The surface covered by this antibody Fv was a largely helical face of a YdeI/OmpD-associated family protein from Bacteroidota, where exposed hydrophobic side chains sat among charged and polar ones, with loops along the edge.

Target sequence: MKKSFIGEVTLHNSNLWGGHIKVPYEIAQFYSQKKVKRFICLLQKEIKINCAILSDGKGPFILINKEINKKLKKNIDETVLVELSPDDSKYGMEMPIEFEQCLMEDEAAYKFFENLSPGKQRNLIHLVLKIKNSDIRIRRSLSIIEHLNREQGELDFVKLNEVIKEFNQRFKIN

Starting Fv: VH: EVQLVQSGAEVKKPGSSVKVSCKASGYSFRNDDIHWVRQAPGQSLEWIGYINAFFGLTDYNQKFKNRATLTVDNPTNTAYMELSSLRSEDTAFYYCVNFKNPYDYWGQGTLVTVSS VL: DIQLTQSPSTLSASVGDRVTITCRASESSSSDGKSWVTWFQQKPGKAPKLLMYANDKLASGVPSRFSGSGSGTEFTLTISSLQPDDFATYYCQQETLDGYSFGQGTKVEVK

A model of the two together, with the target as the first chain:
């Protein structure tokens, strides 16, 4: 469901935001009818951002900040090539395979995790993602799962930290 | 008595940054989420993001993700919201909030005015 | 992201009136059919205050004349007999994949 278009960089209806890129109405309507809310946006075939299609009563648009504008090296009313594709990630961010695999092997913990609010799901995913080493990611994932099982789905970061410490001592990786 | 006490009003020029503080008293953030919500005069509420005090874990409204930075200083029991690249549309009351059913705690609000 | 639209935007009422405020989501916030709304009350010059959560549960200290209902994409807040303290602006809110969305508000003012 990838769509490409040439977008015009303009100011939002005020004279103060960084920029926005107008989205053709038919493209916004296509994604709205497919219930796609989140996107990977590739600008000029080189700058990748995560975005949403917004509306302000004057038509659909994508916001870009000053930093992205600077990278684009475009002035107001100049055009950029835009490629949109659905960001169909279940949690609104990359799910590490280590965490997903650990969850898939524990049905109870998976159900507890799925019942957490989206923000809390992303917080736990971040706790795994910030680790580079795959074995340490697995240990962290198992600590999260143990906590959810111990607390019957109640997320408590103080208690989670105690499980993390416990597992770090029991399953040293060096 | 539980209170969230915010820093005073700010007047800023477009393109600058603002950092609003939120200090809890009678209560420790320790394990709570501290949310930030703004309200332009005469307008609705708009969620900016939250930070978990224990791990410093954040979640942001995509609209603000590239401009807002949330932090917590646990020793002083103070949360901070920094908003960069200010525009006049950022003129609003900024609230820190602890959403904790069946109660909530709101700071008194901080008016940030952005004018040239 | 999910858009919350409240109706009416402004409502004139008298003490004793039954008041109903509607909050409509552009789509359901959950794929399993469980959708929850939170209601806030705000008086001029004050921060908002939690009124109801989980569609129909009263916040602490909120009088029983307030009630809530709804499911899917349509939710209501009802004040069975409006009191002077109830003249305020009311906001619905949902937590979604993209965070928290608020309705545009409904101002309940004296007729």
């Amino acid at each position: 469901m990838k769509k490409s278009f040439i977008g015009e960089v303009t100011l939002h209806n005020s004279n103060l935001w960084g920029g926005h890129i107008k989205v053709p109405y038919e493209i916004a309507q296509f994604y709205s009818q497919k219930k796609v809310k989140r996107f990977i946006c590739l600008l000029q075939k080189e700058i990748k951002i995560n975005c949403a299609i917004l509306s302000d009563g004057k038509g659909p648009f994508i916001l870009i900040n000053k930093e992205i504008n600077k990278k684009l090296k475009k002035n107001i009313d100049e055009t950029v090539l835009v490629e949109l594709s659905p960001d169909d990630s279940k949690y609104g961010m990359e799910m590490p395979i280590e965490f997903e695999q650990c969850l898939m092997e524990d049905e109870a913990a998976y159900k507890f995790f799925e019942n957490l609010s989206p923000g809390k799901q992303r917080n736990l995913i971040h706790l795994v993602l910030k680790i580079k080493n795959s074995d340490i990611r697995i240990r962290r994932s198992l600590s999260i799962i143990e906590h959810l099982n111990r607390e019957q789905g109640e997320l408590d970061f103080v208690k989670l930290n105690e499980v993390i410490k416990e597992f770090n001592q029991r399953f040293k990786i060096n | 008595e539980v209170q969230l006490v915010q820093s005073g009003a700010e007047v800023k020029k477009p393109g600058s940054s603002v950092k609003v503080s939120c200090k809890a008293s009678g209560y420790s953030f320790r394990n709570d989420d501290i949310h930030w919500v703004r309200q332009a005069p005469g307008q609705s509420l708009e969620w900016i993001g939250y930070i978990n005090a224990f791990f410093g874990l954040t979640d942001y409204n995509q609209k603000f993700k590239n401009r807002a930075t949330l932090t917590v200083d646990n020793p002083t029991n103070t949360a901070y919201m920094e908003l960069s690249s200010l525009r006049s549309e950022d003129t609003a009351f900024y609230y820190c909030v602890n959403f904790k059913n069946p109660y909530d705690y709101w700071g008194q609000g901080t008016l940030v005015t952005v004018s040239s | 992201d999910i858009q919350l639209t409240q109706s009416p935007s402004t409502l004139s009422a008298s003490v004793g009136d039954r008041v109903t405020i509607t909050c409509r989501a552009s789509e359901s916030s959950s794929s399993d059919g469980k959708s929850w709304v939170t209601w806030f009350q705000q008086k001029p010059g004050k921060a908002p205050k939690l009124l109801m959560y989980a569609n129909d549960k009263l916040a602490s200290g909120v009088p029983s004349r307030f009630s809530g209902s709804g499911s899917g994409t349509e939710f209501t807040l009802t004040i069975s007999s409006l009191q002077p303290d109830d003249f305020a602006t009311y906001y619905c809110q949902q937590e979604t994949l993209d965070g928290y969305s608020f309705g545009q508000g409904t101002k309940v003012e004296v007729k």

All structures were computed, and so was every verdict on whether a replacement strengthened, weakened or maintained binding; nothing was measured. Binder residues are marked HC (heavy chain) or LC (light chain) and numbered sequentially along each chain, not by an antibody scheme. Unmarked residues belong to the target.

At the start, HC F54, HC F55 and HC L57 in CDR-H2 covered a patch formed by L127, F157, V158 and N161, while CDR-L3 reached toward Y91 and R122. Salt bridges joined HC D33 to K120, HC D59 to R122 and LC D98 to R38. Each step was built on and compared with the incumbent, the best design up to that point.

## Step 1: HC 31 and 52, LC 97

HC N31->S / HC N52->Q / LC L97->F gave a large predicted loss. HC N31 in CDR-H1 had hydrogen bonded to D156 and rested against V158, and HC N52 in CDR-H2 had touched F157. LC L97 in CDR-L3 had lain against Y91, with its backbone bonded to R122. The variant could not be placed reliably on the target, so its contacts were unknown. Serine may have been too short or phenylalanine too bulky, but no single replacement could be blamed.

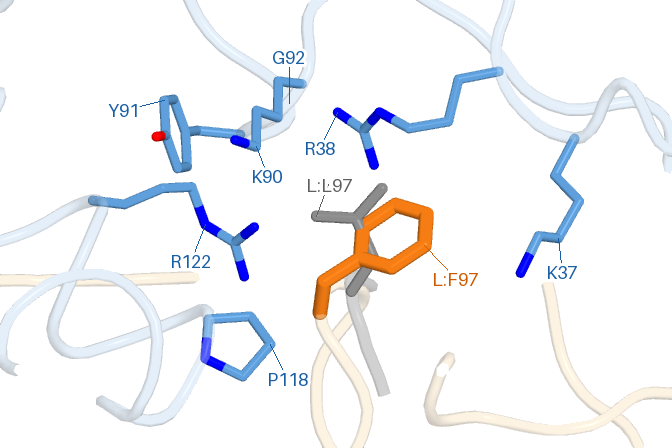
LC L97->F is overlaid on the earlier pose near Y91, G92 and R122, with the old side chain in gray, the new one in orange and target residues in blue. Each close-up shows one of several predicted models, with close polar atoms joined by dashes; the discussion ignores those that don't recur across predictions.

## Step 2: HC 31, LC 96 and 98

A large loss was predicted for HC N31->I / LC T96->W / LC D98->Q, again without a trustworthy binding position. Isoleucine had no polar group to offer D156. In CDR-L3, glutamine removed the charge that had paired with R38, and tryptophan put a big ring where threonine had only grazed P118. Any of these could have contributed, and the starting design remained the incumbent.

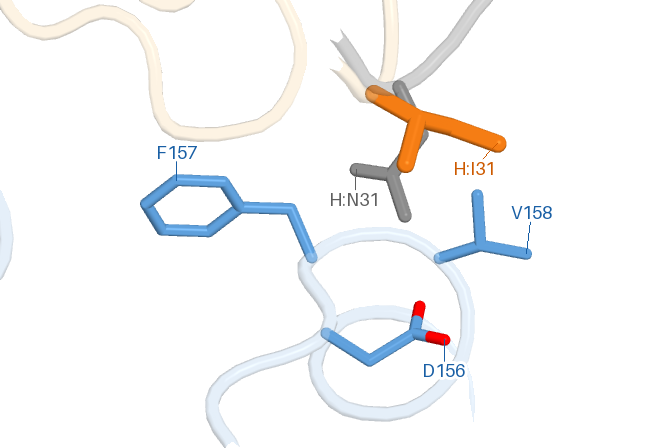
HC N31->I is overlaid on the earlier pose beside D156, F157 and V158.

## Step 3: HC 52 and 56, LC 32

HC N52->Q / HC G56->R / LC D32->R produced a predicted gain and became the incumbent. LC D32 in CDR-L1 had made no lasting contact, whereas the arginine lay against E114 and hydrogen bonded to its backbone. A long, positive side chain plausibly suited this acidic neighbor better, though it was not tested alone. HC Q52 kept the contact with F157, and HC 56 in CDR-H2 had no stable partner before or after.

Nearby, LC E95 traded a hydrogen bond with S117 for one with the G119 backbone. HC L57 lost touch with F157, and the HC T58 backbone let go of N123.

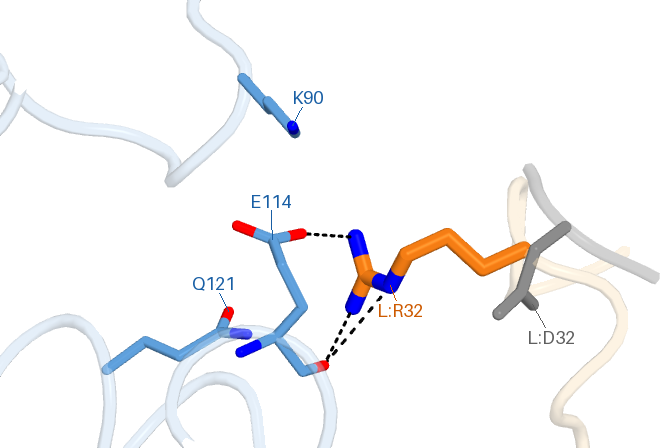
LC D32->R is shown with K90, E114 and Q121, with the old binder superimposed on the new pose.

## Step 4: HC 33

HC D33->N resulted in a predicted loss and was dropped. The CDR-H1 aspartate had formed a salt bridge with K120, while the asparagine merely brushed N123. Because the two side chains are nearly the same size, the missing negative charge was the likely cause.

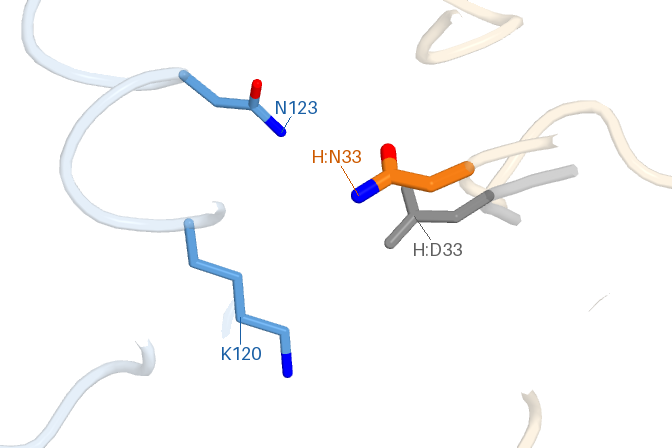
HC D33->N is shown beside K120 and N123.

## Step 5: LC 98

With LC D98->Q alone, the prediction was a loss. The salt bridge to R38 gave way to a glancing contact, suggesting that a neutral amide was a poor substitute for a carboxylate opposite this arginine. The aspartate stayed.

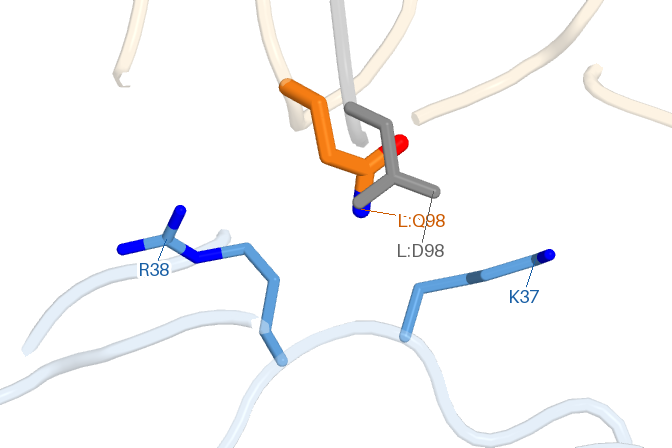
LC D98->Q is shown with K37 and R38.

## Step 6: HC 50

HC Y50->N brought a predicted gain and was carried forward. This CDR-H2 tyrosine had hydrogen bonded to N123 and the G119 backbone, yet the asparagine made no consistent contact at all. The contacts therefore did not explain the result. One possibility was that removing the ring gave neighboring side chains room to settle.

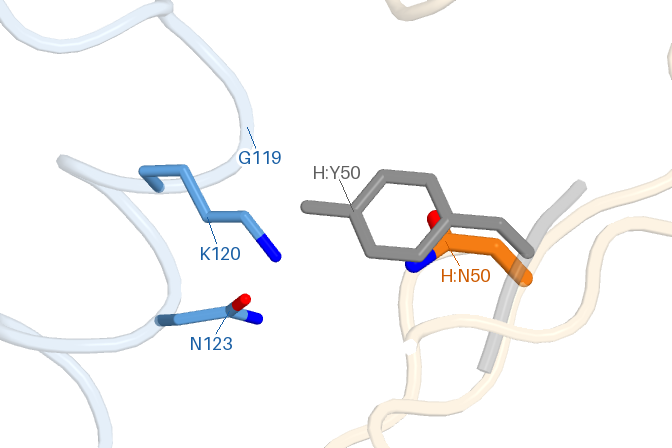
HC Y50->N is shown with G119, K120 and N123.

## Step 7: HC 31, 54 and 57

HC N31->L / HC F54->S / HC L57->H led to a large predicted loss. The Fv adopted a different pose, and the variant was discarded. In the incumbent, HC N31 had bonded to D156 and the backbone of F157 and V158, and HC F54 had covered F157, V158 and N161. Neither the leucine nor the serine held on to the target. HC H57 lay against L127, F157 and I164, where HC L57 had met N123, L127 and F157. Giving up polar anchoring and hydrophobic cover together may have unseated the heavy chain.

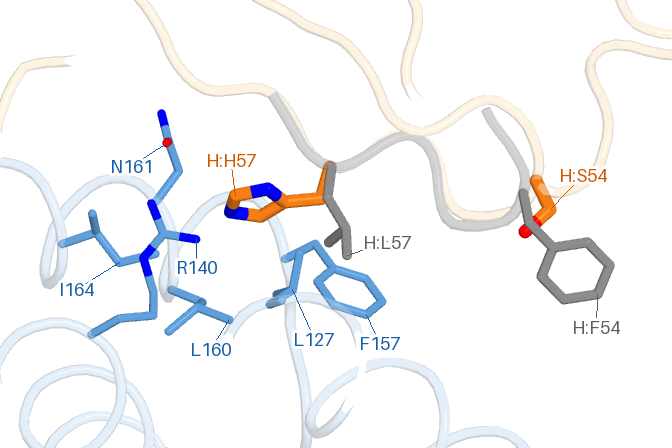
HC L57->H and HC F54->S are shown near L127, F157, N161 and I164, with the old binder superimposed on the new pose.

## Step 8: HC 54, 58 and 59

A predicted gain followed HC F54->L / HC T58->D / HC D59->Y, making this CDR-H2 variant the incumbent. HC L54 covered F157, V158 and N161 as the phenylalanine had, so an aromatic ring appeared unnecessary there. HC D58, like the threonine, only skimmed H126. HC Y59 replaced the salt bridge to R122 with packing, an arrangement that often suits tyrosine and arginine.

HC D33 also exchanged its K120 salt bridge for a hydrogen bond to N123, HC Q52 gained contact with N123, and the HC F55 backbone bonded to K130. The design thus improved while shedding two salt bridges, although the credit could not be divided among the replacements.

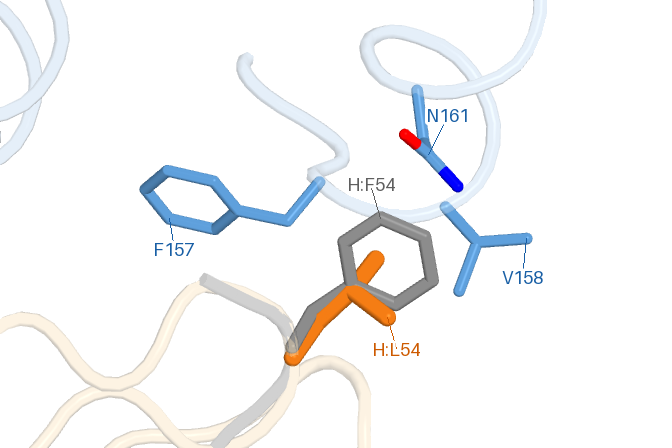
HC F54->L is shown with F157, V158 and N161.

## Step 9: HC 57, LC 95 and 99

For HC L57->E / LC E95->G / LC G99->S, the computed outcome was a large loss, with no dependable pose. HC L57 had been nestled among N123, H126, L127 and K130, where a carboxylate might have been costly to bury. In CDR-L3, glycine removed the side chain that had rested on P118 and bonded to the G119 backbone. Serine added bulk where LC G99 had lightly touched R122. These possible causes could not be separated, and none of the replacements was kept.

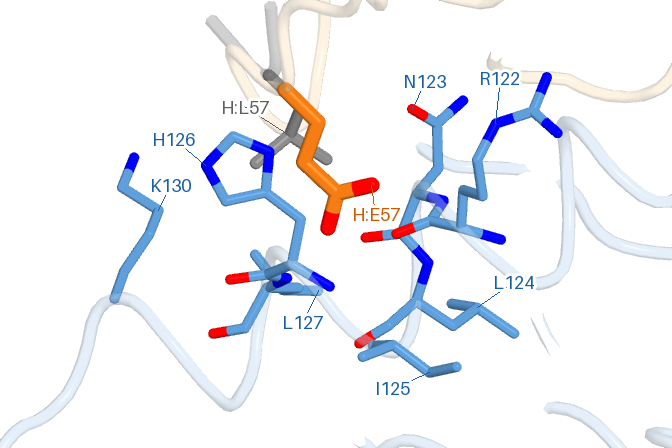
HC L57->E is overlaid on the earlier pose near N123, H126, L127 and K130.

## Step 10: HC 33 and 59, LC 99

HC D33->E / HC Y59->S / LC G99->P left predicted binding essentially unchanged, so the incumbent stood. In a shifted pose, the longer HC E33 formed a salt bridge with K120 while keeping the hydrogen bond to N123. HC S59 and LC P99 both lost contact with R122, which instead gained a salt bridge from LC D98 and a backbone hydrogen bond from LC E95.

Meanwhile, HC Q52 left N123, HC F55 lost its bond to K130, and LC E95 came off P118. The new and lost interactions seemed to cancel out.

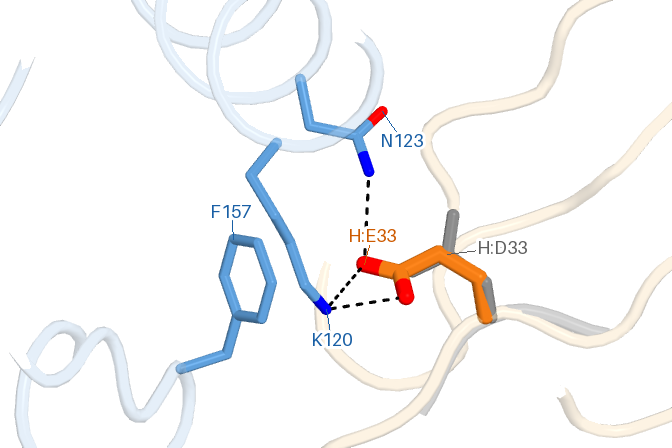
HC D33->E is shown with K120, N123 and F157.

## Step 11: HC 31 and 55, LC 32

HC N31->E / HC F55->Y / LC R32->T incurred a large predicted loss and was set aside. The Fv sat in a different pose. HC E31, possibly repelled by D156, ended up faintly touching H126. HC F55 had spanned L127, F157, N161 and I164, but the tyrosine bonded to N123 and retained only F157 from that group. LC R32 had by then formed a salt bridge with E114, whereas the threonine met S134, D135 and I138. The new hydrogen bonds apparently did not make up for the original anchors.

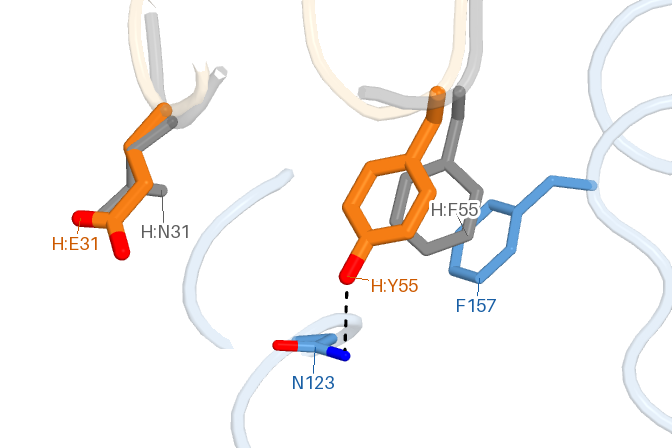
HC F55->Y and HC N31->E are shown with N123 and F157, with the old binder superimposed on the new pose.

## Step 12: HC 55, LC 32 and 97

HC F55->L / LC R32->K / LC L97->I came out as a predicted loss and was not retained. HC L55 preserved most of the phenylalanine's contacts but no longer reached I164, and neighboring HC L54 lost F157. LC K32 scarcely met E114 despite keeping the positive charge. LC I97 held Y91 and R122 and added G92, while the HC D58 backbone gained a bond to H126. Thinner hydrophobic cover and the missing E114 salt bridge were the likeliest explanations.

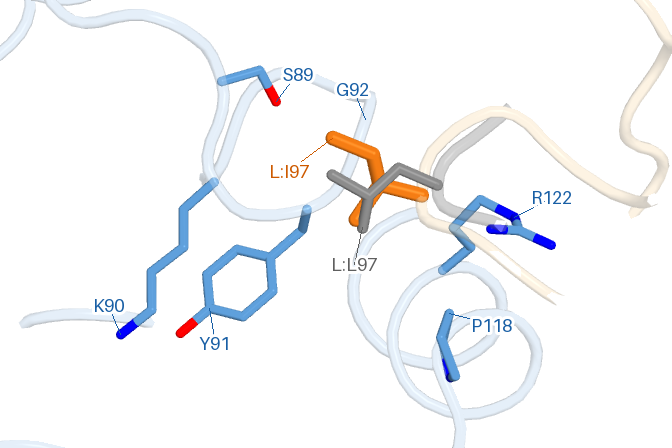
LC L97->I is shown near Y91, G92, P118 and R122.

## Step 13: HC 52 and 59, LC 32

The prediction for HC Q52->V / HC Y59->Q / LC R32->H was a large loss, leaving the incumbent in place. HC V52 kept F157 but not N123, and HC Q59 hydrogen bonded to R122 and N123 instead of packing against the arginine. LC H32 left E114 for K90 and Y91. HC N31 also lost its bonds to D156 and the F157 backbone, and HC D33 its bond to N123, suggesting that the disturbance had spread into CDR-H1.

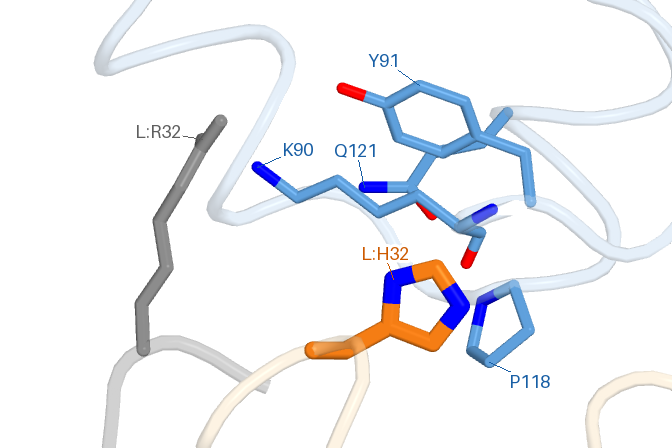
LC R32->H is shown near K90, Y91, P118 and Q121, with the old binder superimposed on the new pose.

## Step 14: HC 58

HC D58->H registered a predicted loss, so the aspartate was kept. Both side chains made only marginal contact with H126, which left the result unexplained. A negative charge might have suited the generally basic surroundings, or the position might have influenced the shape of the loop.

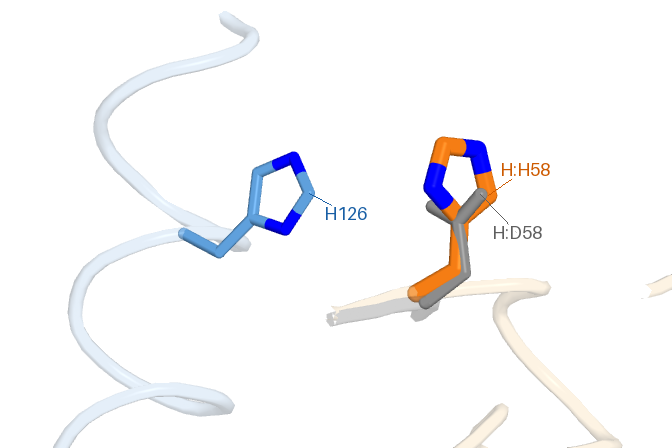
HC D58->H is shown beside H126.

## Step 15: HC 52

HC Q52->F caused a large predicted loss and was rejected. Phenylalanine touched N123 and F157 just as glutamine had, but its neighbors changed. HC L54 lost V158, and HC F55 lost both I164 and its bond to K130. New hydrogen bonds from HC Y59 to N123 and H126, and a contact between LC L97 and G92, did not compensate. The rigid ring probably pushed CDR-H2 out of its preferred fit.

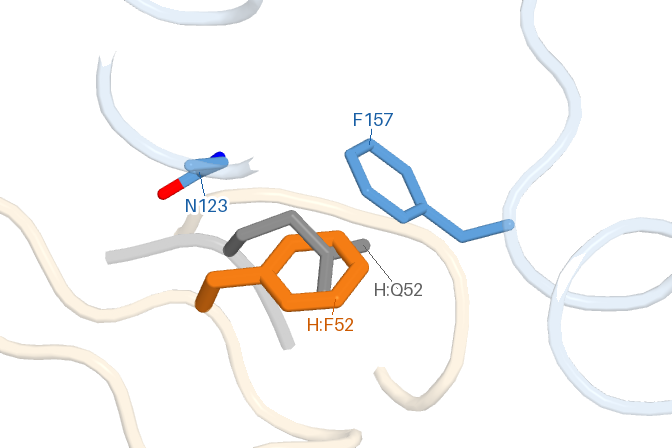
HC Q52->F is shown with N123 and F157.

## The resulting design

The best design overall came from step 8. It carried HC Y50->N / HC N52->Q / HC F54->L / HC G56->R / HC T58->D / HC D59->Y / LC D32->R and showed a large predicted gain over the start, with a confidently modelled interface.

Final Fv: VH: EVQLVQSGAEVKKPGSSVKVSCKASGYSFRNDDIHWVRQAPGQSLEWIGNIQALFRLDYYNQKFKNRATLTVDNPTNTAYMELSSLRSEDTAFYYCVNFKNPYDYWGQGTLVTVSS VL: DIQLTQSPSTLSASVGDRVTITCRASESSSSRGKSWVTWFQQKPGKAPKLLMYANDKLASGVPSRFSGSGSGTEFTLTISSLQPDDFATYYCQQETLDGYSFGQGTKVEVK

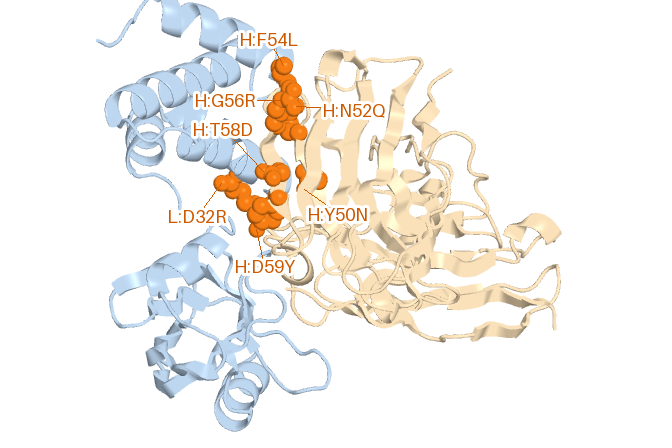
The whole final complex is shown with the target in pale blue, the binder in pale orange and the side chains that differ from the start as orange spheres.

## What the predictions favored

The predictions favored hydrophobic cover over L127, F157, V158, N161 and I164, supplied by HC L54, HC F55 and HC L57. Beside that patch, they preferred small or flexible amides, namely asparagine at HC 50 and glutamine at HC 52. HC N31 facing D156, LC R32 facing E114 and HC Y59 against R122 also belonged to the preferred arrangement, though each was only ever varied alongside other positions.

Single replacements supported acidic side chains at HC 33 near K120 and N123, at LC 98 opposite R38 and, for less clear reasons, at HC 58. LC E95, LC T96 and LC L97 completed the interface around P118, G119, R122 and Y91. LC W36 on S117 and P118, and the framework contacts of HC N66 with L63 and HC S84 with W17, were never probed.

The clearest things to avoid were bulky rings at HC 50 and HC 52 and the loss of those acidic groups. More tentatively, the predictions disfavored replacing HC N31 or putting polar side chains into the hydrophobic trio. Extra hydrogen bonds or salt bridges did not bring a predicted gain when the CDR-H2 fit was disturbed along the way.